# Tuning a helical minibinder against PtsN

A phenylalanine sits in a glycine-rich loop of PtsN, the PTS IIA-like nitrogen-regulatory protein from Alphaproteobacteria. It offers a binder an aromatic surface near a target helix that mixes leucines with basic side chains.

Target sequence: MDNFSDLLAADAVSSAVTLPNKKQLFQKLGQLAADAYGLDATEVIERITERERLGSTGFGGGIAIPHAKLDHLDKVHGVVVLLAEPIAFDAIDEAPVDVVFMLLSPSDSGAEHLKTLARVSRLLRNERHLARIRGVRSDAALYALLAGGETRDAA

Starting minibinder, 63 residues: QLNIEEIFKRFKKINPEAAKEVREIYEAISSRNSLPAMEIYLENLLKEYELDQKEKKKRKKKQ

In silico complex, binder last:
């Protein structure tokens, strides 16, 4: 089963977040990356903003995967934000976004970057899993769902 | 704007492994999006990938 323990630190996940727009979301994403991974928040914000100018990273169904390349990374890092209320994102289906999974990749990752994007896209396609994500009530529950992989109650 | 077959062909010409991953992304978003919307999203991934390839070439020339 796919899980994202290889991508996510526990403090890179935040639920019930209230933000008014995409710009403030990107600022939050940069701050989470700084706090969780020691990255430069300003650089993260600049790089995901630059990528967003090529075209929206909102891929439908209330989901966005902002992503960018950074120098000096040795692997892909993830940051997840679940918004309390959806925001306008100019997603390809024009729906507002509440589930955000940012990916930060080494600048020369090539197909590995796309492979990780495919992993996240495949997970978030699952309607039942998406409903569980949207139903969490804490950062710890969100992290356990994404990084636990097999966290199910036995009958 | 490129159609979906042209996007896949371009990825495959650059890197067949990348083309495989993009096809998986396409499949992940196809049930919830129109074909024109998917073409926009995937063409932007292609632009991003092509820019990354140019950056790799510049680094090799600097050496």
């Amino acid at each position: 089963m796919d899980n994202f323990s290889d991508l996510l630190a526990a403090d890179a996940v935040s639920s019930a977040v209230t933000l008014p727009n995409k710009k403030q979301l990107f600022q939050k994403l940069g701050q989470l990356a700084a706090d969780a991974y020691g990255l430069d928040a300003t650089e993260v914000i600049e790089r995901i903003t630059e990528r967003e100018r090529l075209g929206s990273t909102g891929f439908g169904g209330g989901i966005a995967i902002p992503h960018a390349k950074l120098d000096h990374l040795d692997k892909v890092h993830g940051v997840v934000v679940l918004l309390a209320e959806p925001i306008a994102f100019d997603a390809i289906d024009e729906a507002p976004v509440d589930v955000v999974f940012m990916l930060l990749s080494p600048s020369d990752s090539g197909a590995e970057h796309l492979k990780t994007l495919a992993r996240v896209s495949r997970l978030l396609r699952n309607e039942r899993h998406l409903a569980r994500i949207r139903g969490v009530r804490s950062d710890a529950a969100l992290y356990a769902l994404l990084a636990g992989g097999e966290t199910r109650d036995a009958a | 704007q490129l159609n979906i077959e042209e996007i896949f062909k371009r990825f495959k010409k650059i890197n067949p492994e990348a083309a495989k991953e993009v096809r998986e992304i396409y499949e992940a978003i196809s049930s919830r999006n129109s074909l024109p919307a998917m073409e926009i999203y995937l063409e932007n991934l292609l632009k991003e990938y092509e820019l990354d390839q140019k950056e790799k070439k510049k680094r090799k020339k600097k050496q």

All structures and binding effects described here are computed; none are measured.

The binder meets the target mainly through its second and third helices. Each mutant is built on and compared with the parent, meaning the best design so far. Mutations always refer to the binder.

## Mutant 1

Y41Q, N44H, Y49T and R59K together are expected to reduce affinity sharply. The calculation finds no reliable binding mode, so the new contacts are unknown. All these positions lie in the binder's third helix, where the parent's Tyr41 rests on target Thr57, Phe59 and Ile92, and its Tyr49 on target Gly110 and Leu114. Losing the aromatic rings may leave these surfaces poorly covered.

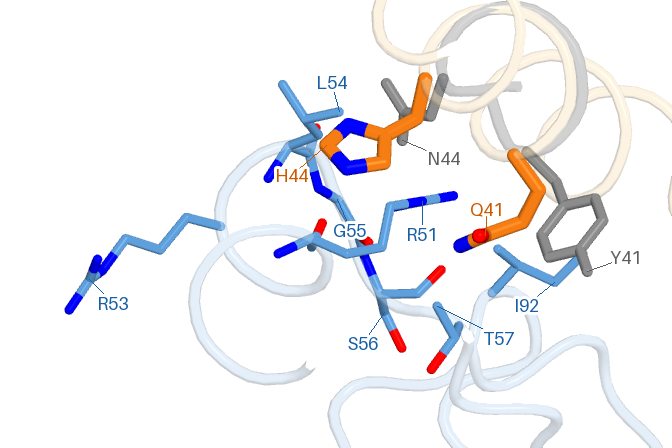
Y41Q and N44H laid onto the parent's pose near target Leu54, Thr57 and Ile92, with old side chains gray, new ones orange and target residues blue. These views use one predicted model apiece and draw its polar contacts as dashes; the text goes by what most predictions agree on, which may be fewer bonds.

## Mutant 2

The mutant carrying E21K, E24D, R32Y and E48A scores far below the parent. In the second helix, Lys21 keeps its predecessor's packing, and Tyr32 trades a salt bridge with target Glu127 for contact with the Phe59 loop and Arg125. However, the shorter Asp24 loses the salt bridge to target Arg122, while Ala48 gives up the salt bridge to target Arg51 and hydrogen bond to His67. These polar losses may outweigh the added packing.

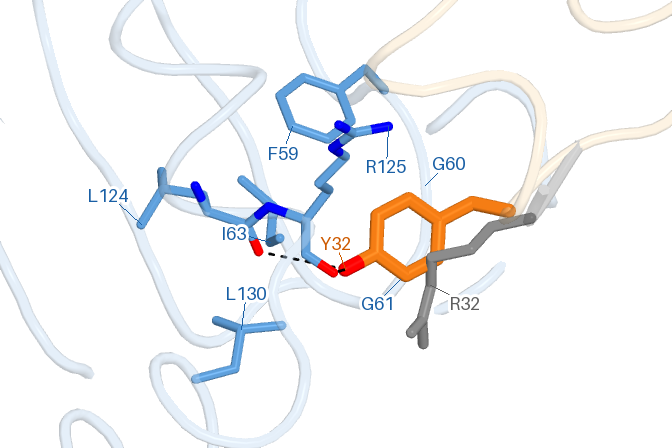
R32Y beside target Phe59, Gly60, Gly61 and Arg125.

## Mutant 3

With R32S, Y41H, Y49K and K56T, predicted binding is greatly reduced. No dependable pose emerges. The same tyrosines are replaced as in mutant 1, again by more polar residues, which suggests a need for hydrophobic cover. The binder also loses Arg32 and Lys56, which touch target Glu127 and Asp108 in the parent.

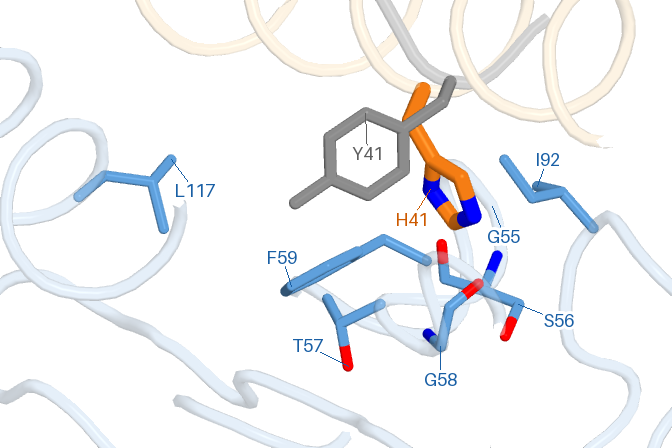
Y41H overlaid on the parent's pose near target Thr57, Phe59 and Ile92.

## Mutant 4

The pair I29V and Y49M is strongly disfavored by the calculation. The smaller Val29, in the second helix, still touches target Phe59. Met49 keeps target Leu114 but loses Gly110, and neighboring binder contacts shift, with Val22 leaving Leu114. A flat ring may cover the glycine's exposed backbone better than flexible methionine does, though the valine could share the blame.

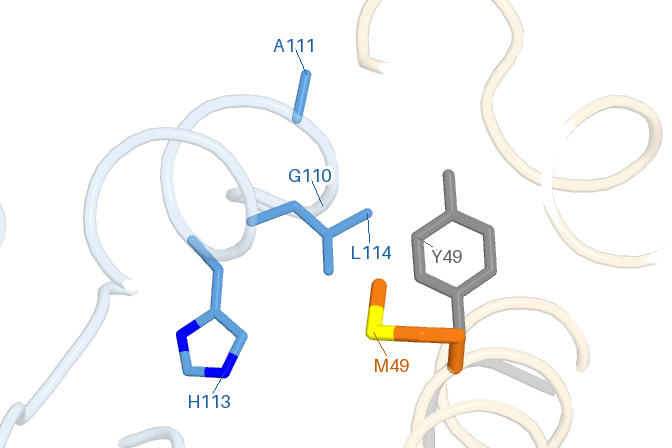
Y49M near target Gly110 and Leu114.

## Mutant 5

Y49F with D52A leaves predicted binding essentially unchanged. Phe49 reproduces the tyrosine's packing against target Gly110 and Leu114, suggesting that the hydroxyl is dispensable. Ala52, a turn further along, forfeits the salt bridge to target Lys69. Either that bridge contributes little here or the mutations offset each other.

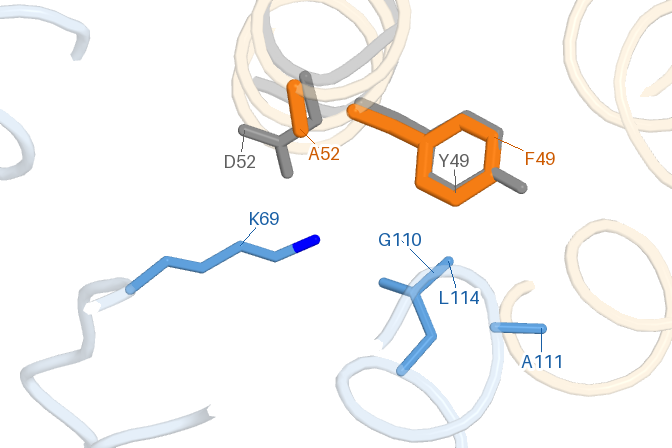
Y49F and D52A with target Lys69, Gly110 and Leu114.

## Mutant 6

Combining F11H, M38L, K56R and R59N is expected to reduce affinity. In the first helix, His11 lacks the phenylalanine's contact with target Leu114, and near the C-terminus, neutral Asn59 loses the salt bridge to target Asp71. Either loss could matter. Arg56 still meets target Asp108, and Leu38, like the methionine, only grazes target Ile92.

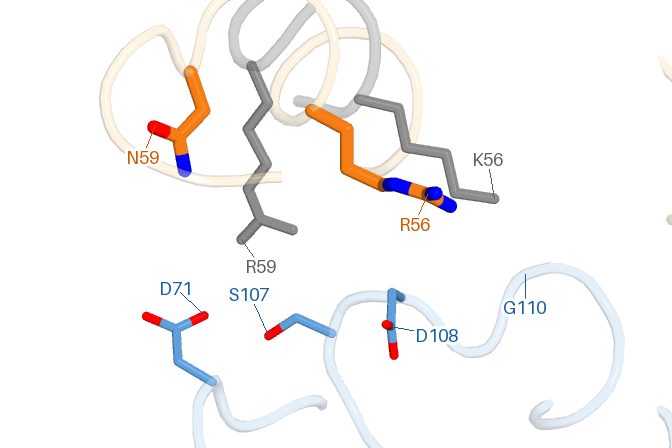
K56R and R59N near target Asp71 and Asp108.

## Mutant 7

The combination E21I, E27R, A28K and I29Q underperforms badly in silico. Ile21 preserves packing on target Leu114 and Lys115, but Gln29 abandons target Phe59 and Lys28 leaves target Ser121. Arg27 finds no lasting partner. These mutations add positive charge to the second helix near target Arg122 and Arg125, so repulsion may compound the lost packing.

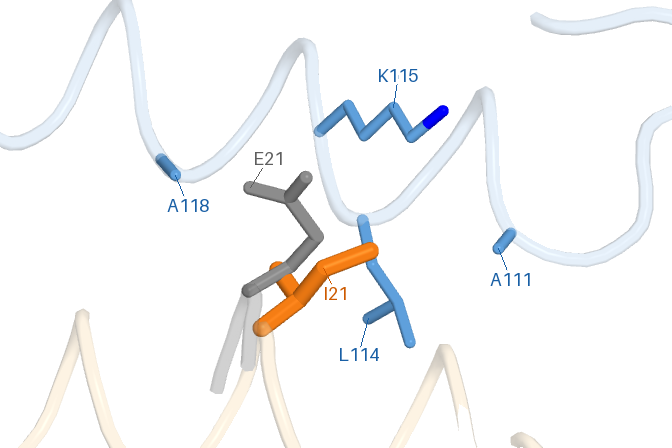
E21I beside target Leu114 and Lys115.

## Mutant 8

A28L with R32L is expected to enhance affinity. Where alanine touched only target Ser121, Leu28 also reaches Arg122 and Arg125, with a backbone hydrogen bond to the latter. Leu32 exchanges the salt bridge to target Glu127 for packing against Gly60 and Arg125. Binder Ile29 now touches Arg125 as well, and binder Ser31 hydrogen-bonds to it.

An arginine has a hydrocarbon stem beneath its charged tip, and the leucines plausibly cover such stems while leaving the tips free for polar partners. Both mutations carry forward into the new parent.

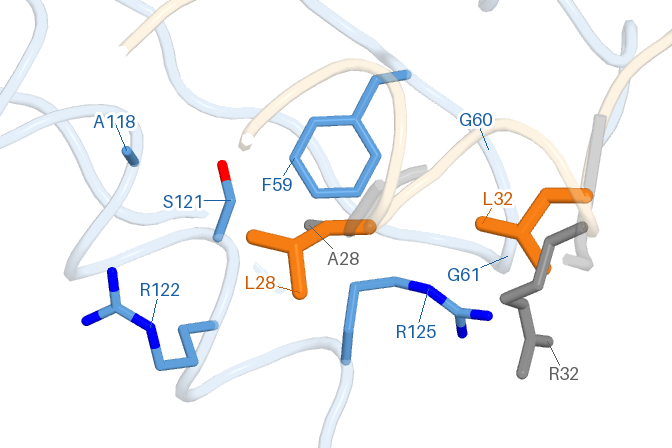
A28L and R32L among target Gly60, Ser121, Arg122 and Arg125.

## Mutant 9

Predicted binding is sharply reduced by S31V, K47R, E48D and R59Q. The mutant has no trustworthy pose, so only the parent's contacts offer clues. Valine lacks the hydroxyl that binder Ser31 presents to target Arg125, and glutamine lacks the charge for target Asp71. Asp48 may be too short to reach target Arg51 and His67 as the glutamate does.

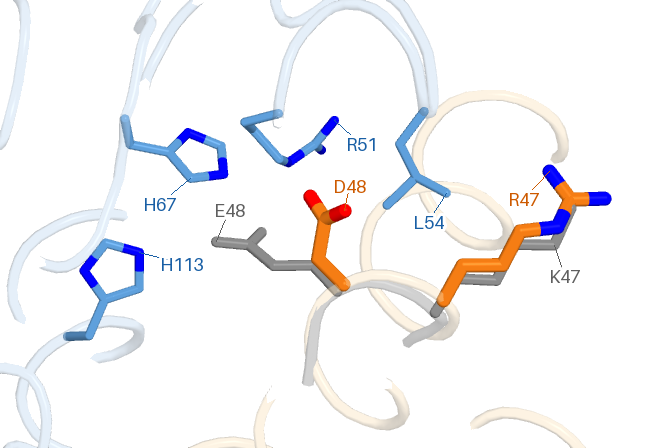
E48D and K47R superimposed on the parent's pose near target Arg51, Leu54 and His67.

## Mutant 10

M38L and R59K together score about level with the parent. Binder Lys59 maintains the salt bridge to target Asp71, as another long, positive side chain reasonably might. Leu38 loses only a marginal contact with target Ile92. Neither mutation is retained.

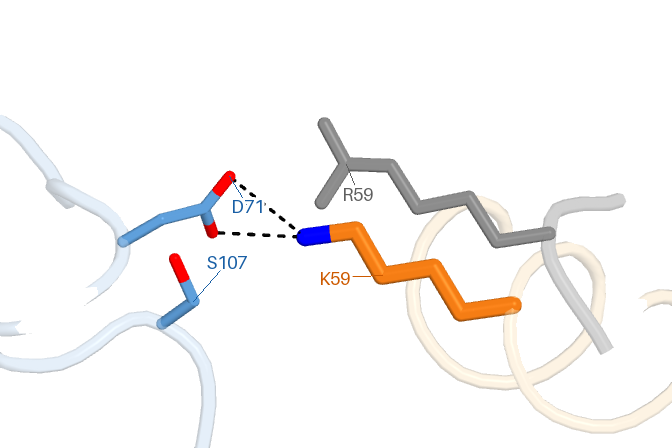
R59K near target Asp71 and Ser107.

## Mutant 11

The N33A and D52A mutant scores below the parent. Asn33, in the loop between the binder's second and third helices, hydrogen-bonds to the backbone of target Phe59; alanine cannot, although it still touches target Ile92. Ala52 loses the salt bridge to target Lys69. Since D52A was tolerated in mutant 5, N33A is the likelier cause, though the backgrounds differ.

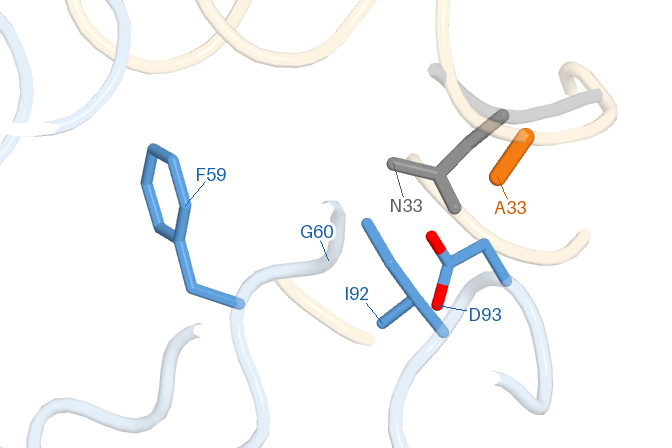
N33A beside target Phe59 and Ile92.

## Mutant 12

Together, L32Q, N33V, Y41F and K47F are heavily disfavored by the calculation. Gln32 hydrogen-bonds to target Arg125 but gives up the leucine's packing, and binder Ser31 loses its own bond to that arginine. Val33 cannot bond to the backbone of target Phe59. Phe41 keeps target Phe59 and Ile92 but loses Thr57, while Phe47 stays against target Leu54. Several losses cluster around the target's loop, and their costs cannot be separated.

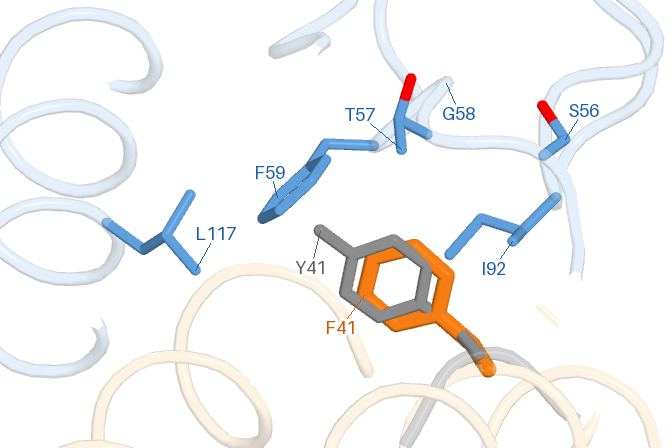
Y41F with target Thr57, Phe59 and Ile92.

## Mutant 13

L28Q with S31G underperforms in silico. Gln28 retains target Ser121, Arg122 and the backbone hydrogen bond to Arg125, but no longer nestles against that arginine. Gly31 loses the serine's hydrogen bond, and binder Ile29 also withdraws from Arg125. A looser hold on this residue may explain the decline.

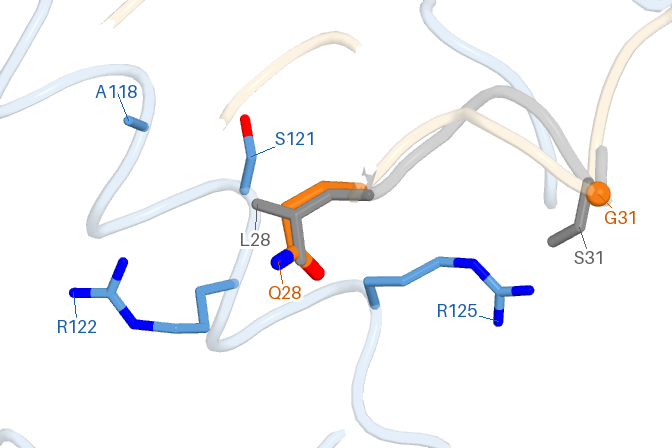
L28Q and S31G near target Ser121, Arg122 and Arg125.

## Mutant 14

With E21A and K47I, predicted binding is about the same. Ala21 still lies against target Leu114 and Lys115, and Ile47 against target Leu54, while binder Glu17 gains a salt bridge to Lys115. Both positions keep their packing with quite different side chains, suggesting loose requirements. The parent stays in place.

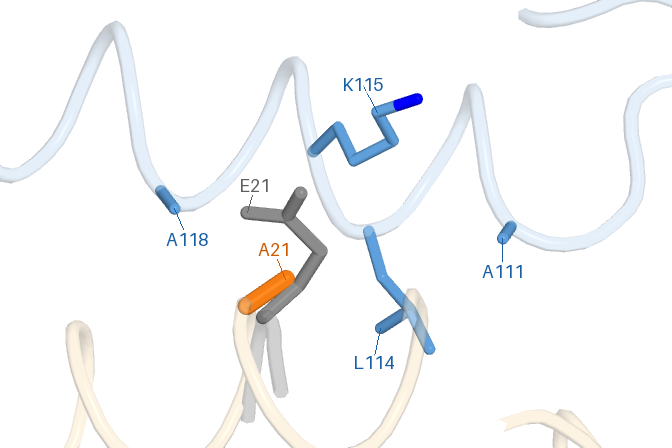
E21A beside target Leu114 and Lys115.

## Mutant 15

A37L, Y41Q, E48G and R59K yield a mutant that scores far below the parent. Its position on the target is uncertain. Leucine may crowd target Ile92, which binder Ala37 already touches, while the loss of binder Tyr41 and Glu48 removes aromatic packing and polar bonds from the third helix. R59K, tolerated in mutant 10, is a less likely cause.

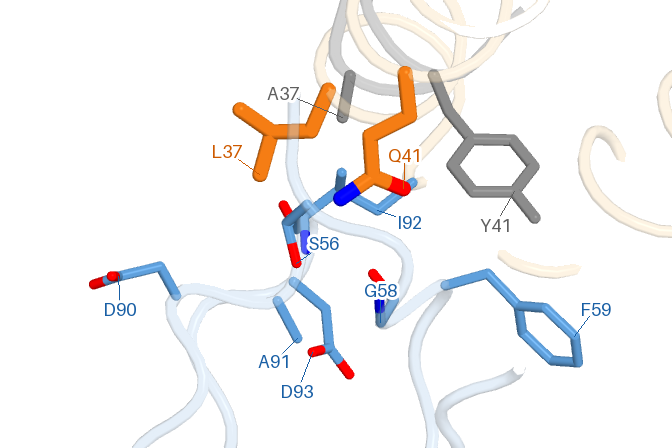
Y41Q and A37L placed on the parent's pose near target Phe59 and Ile92.

## Mutant 16

F11M plus L45Y is expected to reduce affinity greatly. No convincing complex is obtained. In the parent, Phe11 touches target Leu114, and Leu45, midway along the third helix, meets target Leu117. A bulky tyrosine may not fit between these leucine-bearing helices, but losing the ring at binder position 11 could also contribute.

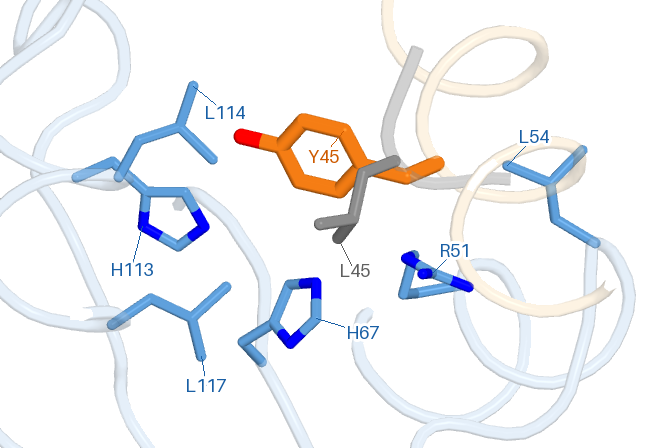
L45Y overlaid on the parent's pose near target His113, Leu114 and Leu117.

## Mutant 17

The mutant with I4V, N15D, N44G and Y49F outperforms the parent in silico. Val4 remains off the interface, and Asp15, in a loop, only brushes target Ala111, as the asparagine did. Phe49 preserves packing on target Gly110 and Leu114. Gly44 largely relinquishes target Leu54, while binder Leu51 regains contact with it and binder Glu48 adds a hydrogen bond to target His113.

Removing the side chain at position 44 might let the third helix settle differently, but the contacts do not single out a cause. All four mutations pass into the new parent.

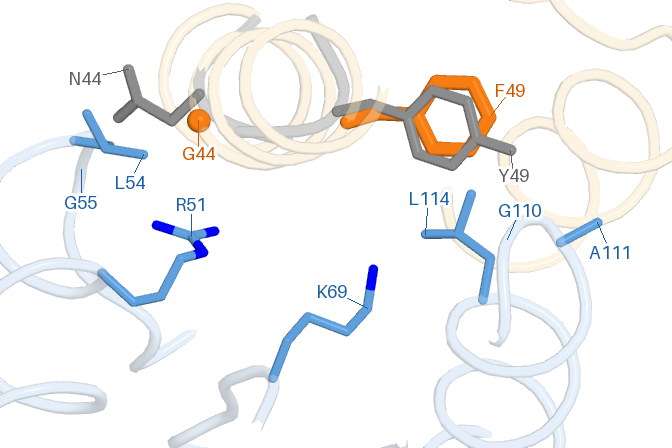
Y49F and N44G with target Arg51, Leu54, Gly110 and Leu114.

## Mutant 18

With A18L, I29F, M38A and K47A, predicted binding is much reduced. Leu18, early in the second helix, extends from target Ala111 to Gly110 and Leu114. Ala47 keeps target Leu54, and Ala38 loses little. Phe29 retains target Phe59 but swaps Arg125 for Ile92, and the hydrogen bonds from binder Leu28 and Ser31 to Arg125 disappear. The added bulk may displace the second helix from that arginine.

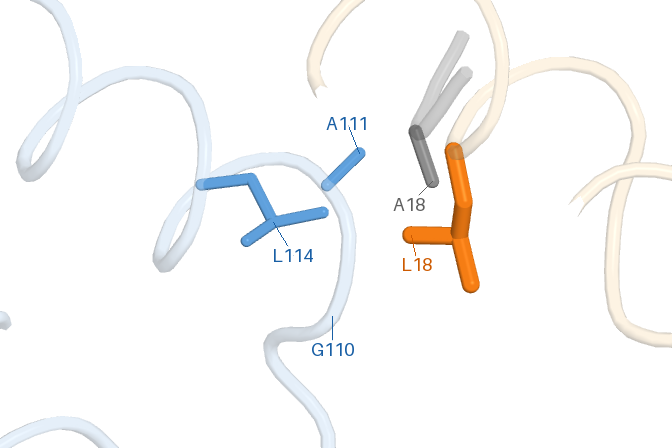
A18L against target Gly110, Ala111 and Leu114.

## Mutant 19

N33A and D52A, now applied to the updated parent, are disfavored by the calculation. As in mutant 11, the binder loses the hydrogen bond to target Phe59 and the salt bridge to target Lys69, and binder Ile29 shifts from target Arg125 to Ile92. The recurrence suggests that Asn33 helps position this end of the binder, although N33A is never tested alone.

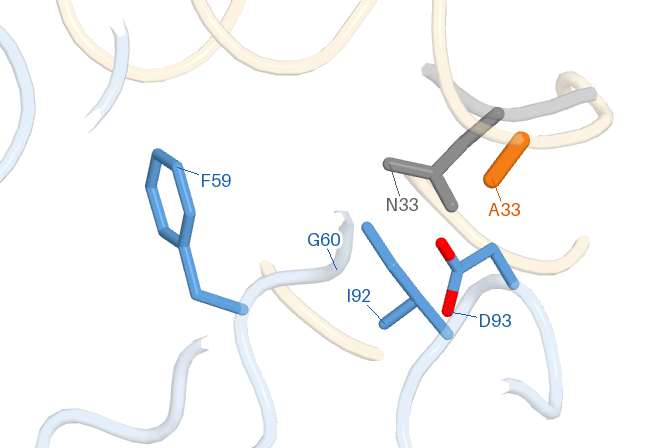
N33A near target Phe59, Gly60 and Ile92.

## What the predictions favor

Mutant 17 is the best design overall. It carries I4V, N15D, A28L, R32L, N44G and Y49F, and scores far above the starting binder, with a confidently predicted interface.

Final sequence: QLNVEEIFKRFKKIDPEAAKEVREIYELISSLNSLPAMEIYLEGLLKEFELDQKEKKKRKKKQ

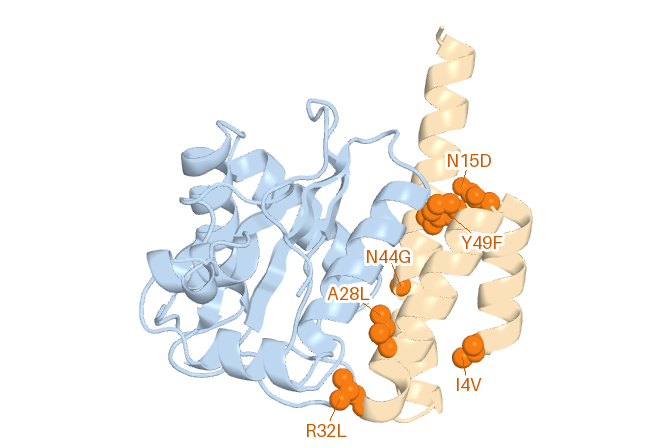
The final complex, with the target pale blue, the binder pale orange and the side chains that differ from the start as orange spheres.

Around target Arg122 and Arg125, the predictions favor leucines at binder positions 28 and 32, backed by Ser31's hydroxyl and Glu24's negative charge. At the target's Phe59 loop, they favor binder Ile29 and Tyr41 for packing and Asn33 for a backbone hydrogen bond.

Target Leu114 and Leu117 call for hydrophobic partners, supplied by binder Phe11, Val22, Ile25 and Leu45, with tyrosine or phenylalanine at position 49 also covering target Gly110. Target Arg51, His67 and His113 suit the long, acidic side chain of binder Glu48. Binder positions 21, 38 and 47 appear more forgiving.

Because every mutant combines mutations, these preferences are inferences. They argue against adding positive charge opposite the target's arginines, enlarging binder positions 29 or 45, shortening Glu48, removing Asn33's amide, or giving up the six-membered rings at positions 41 and 49.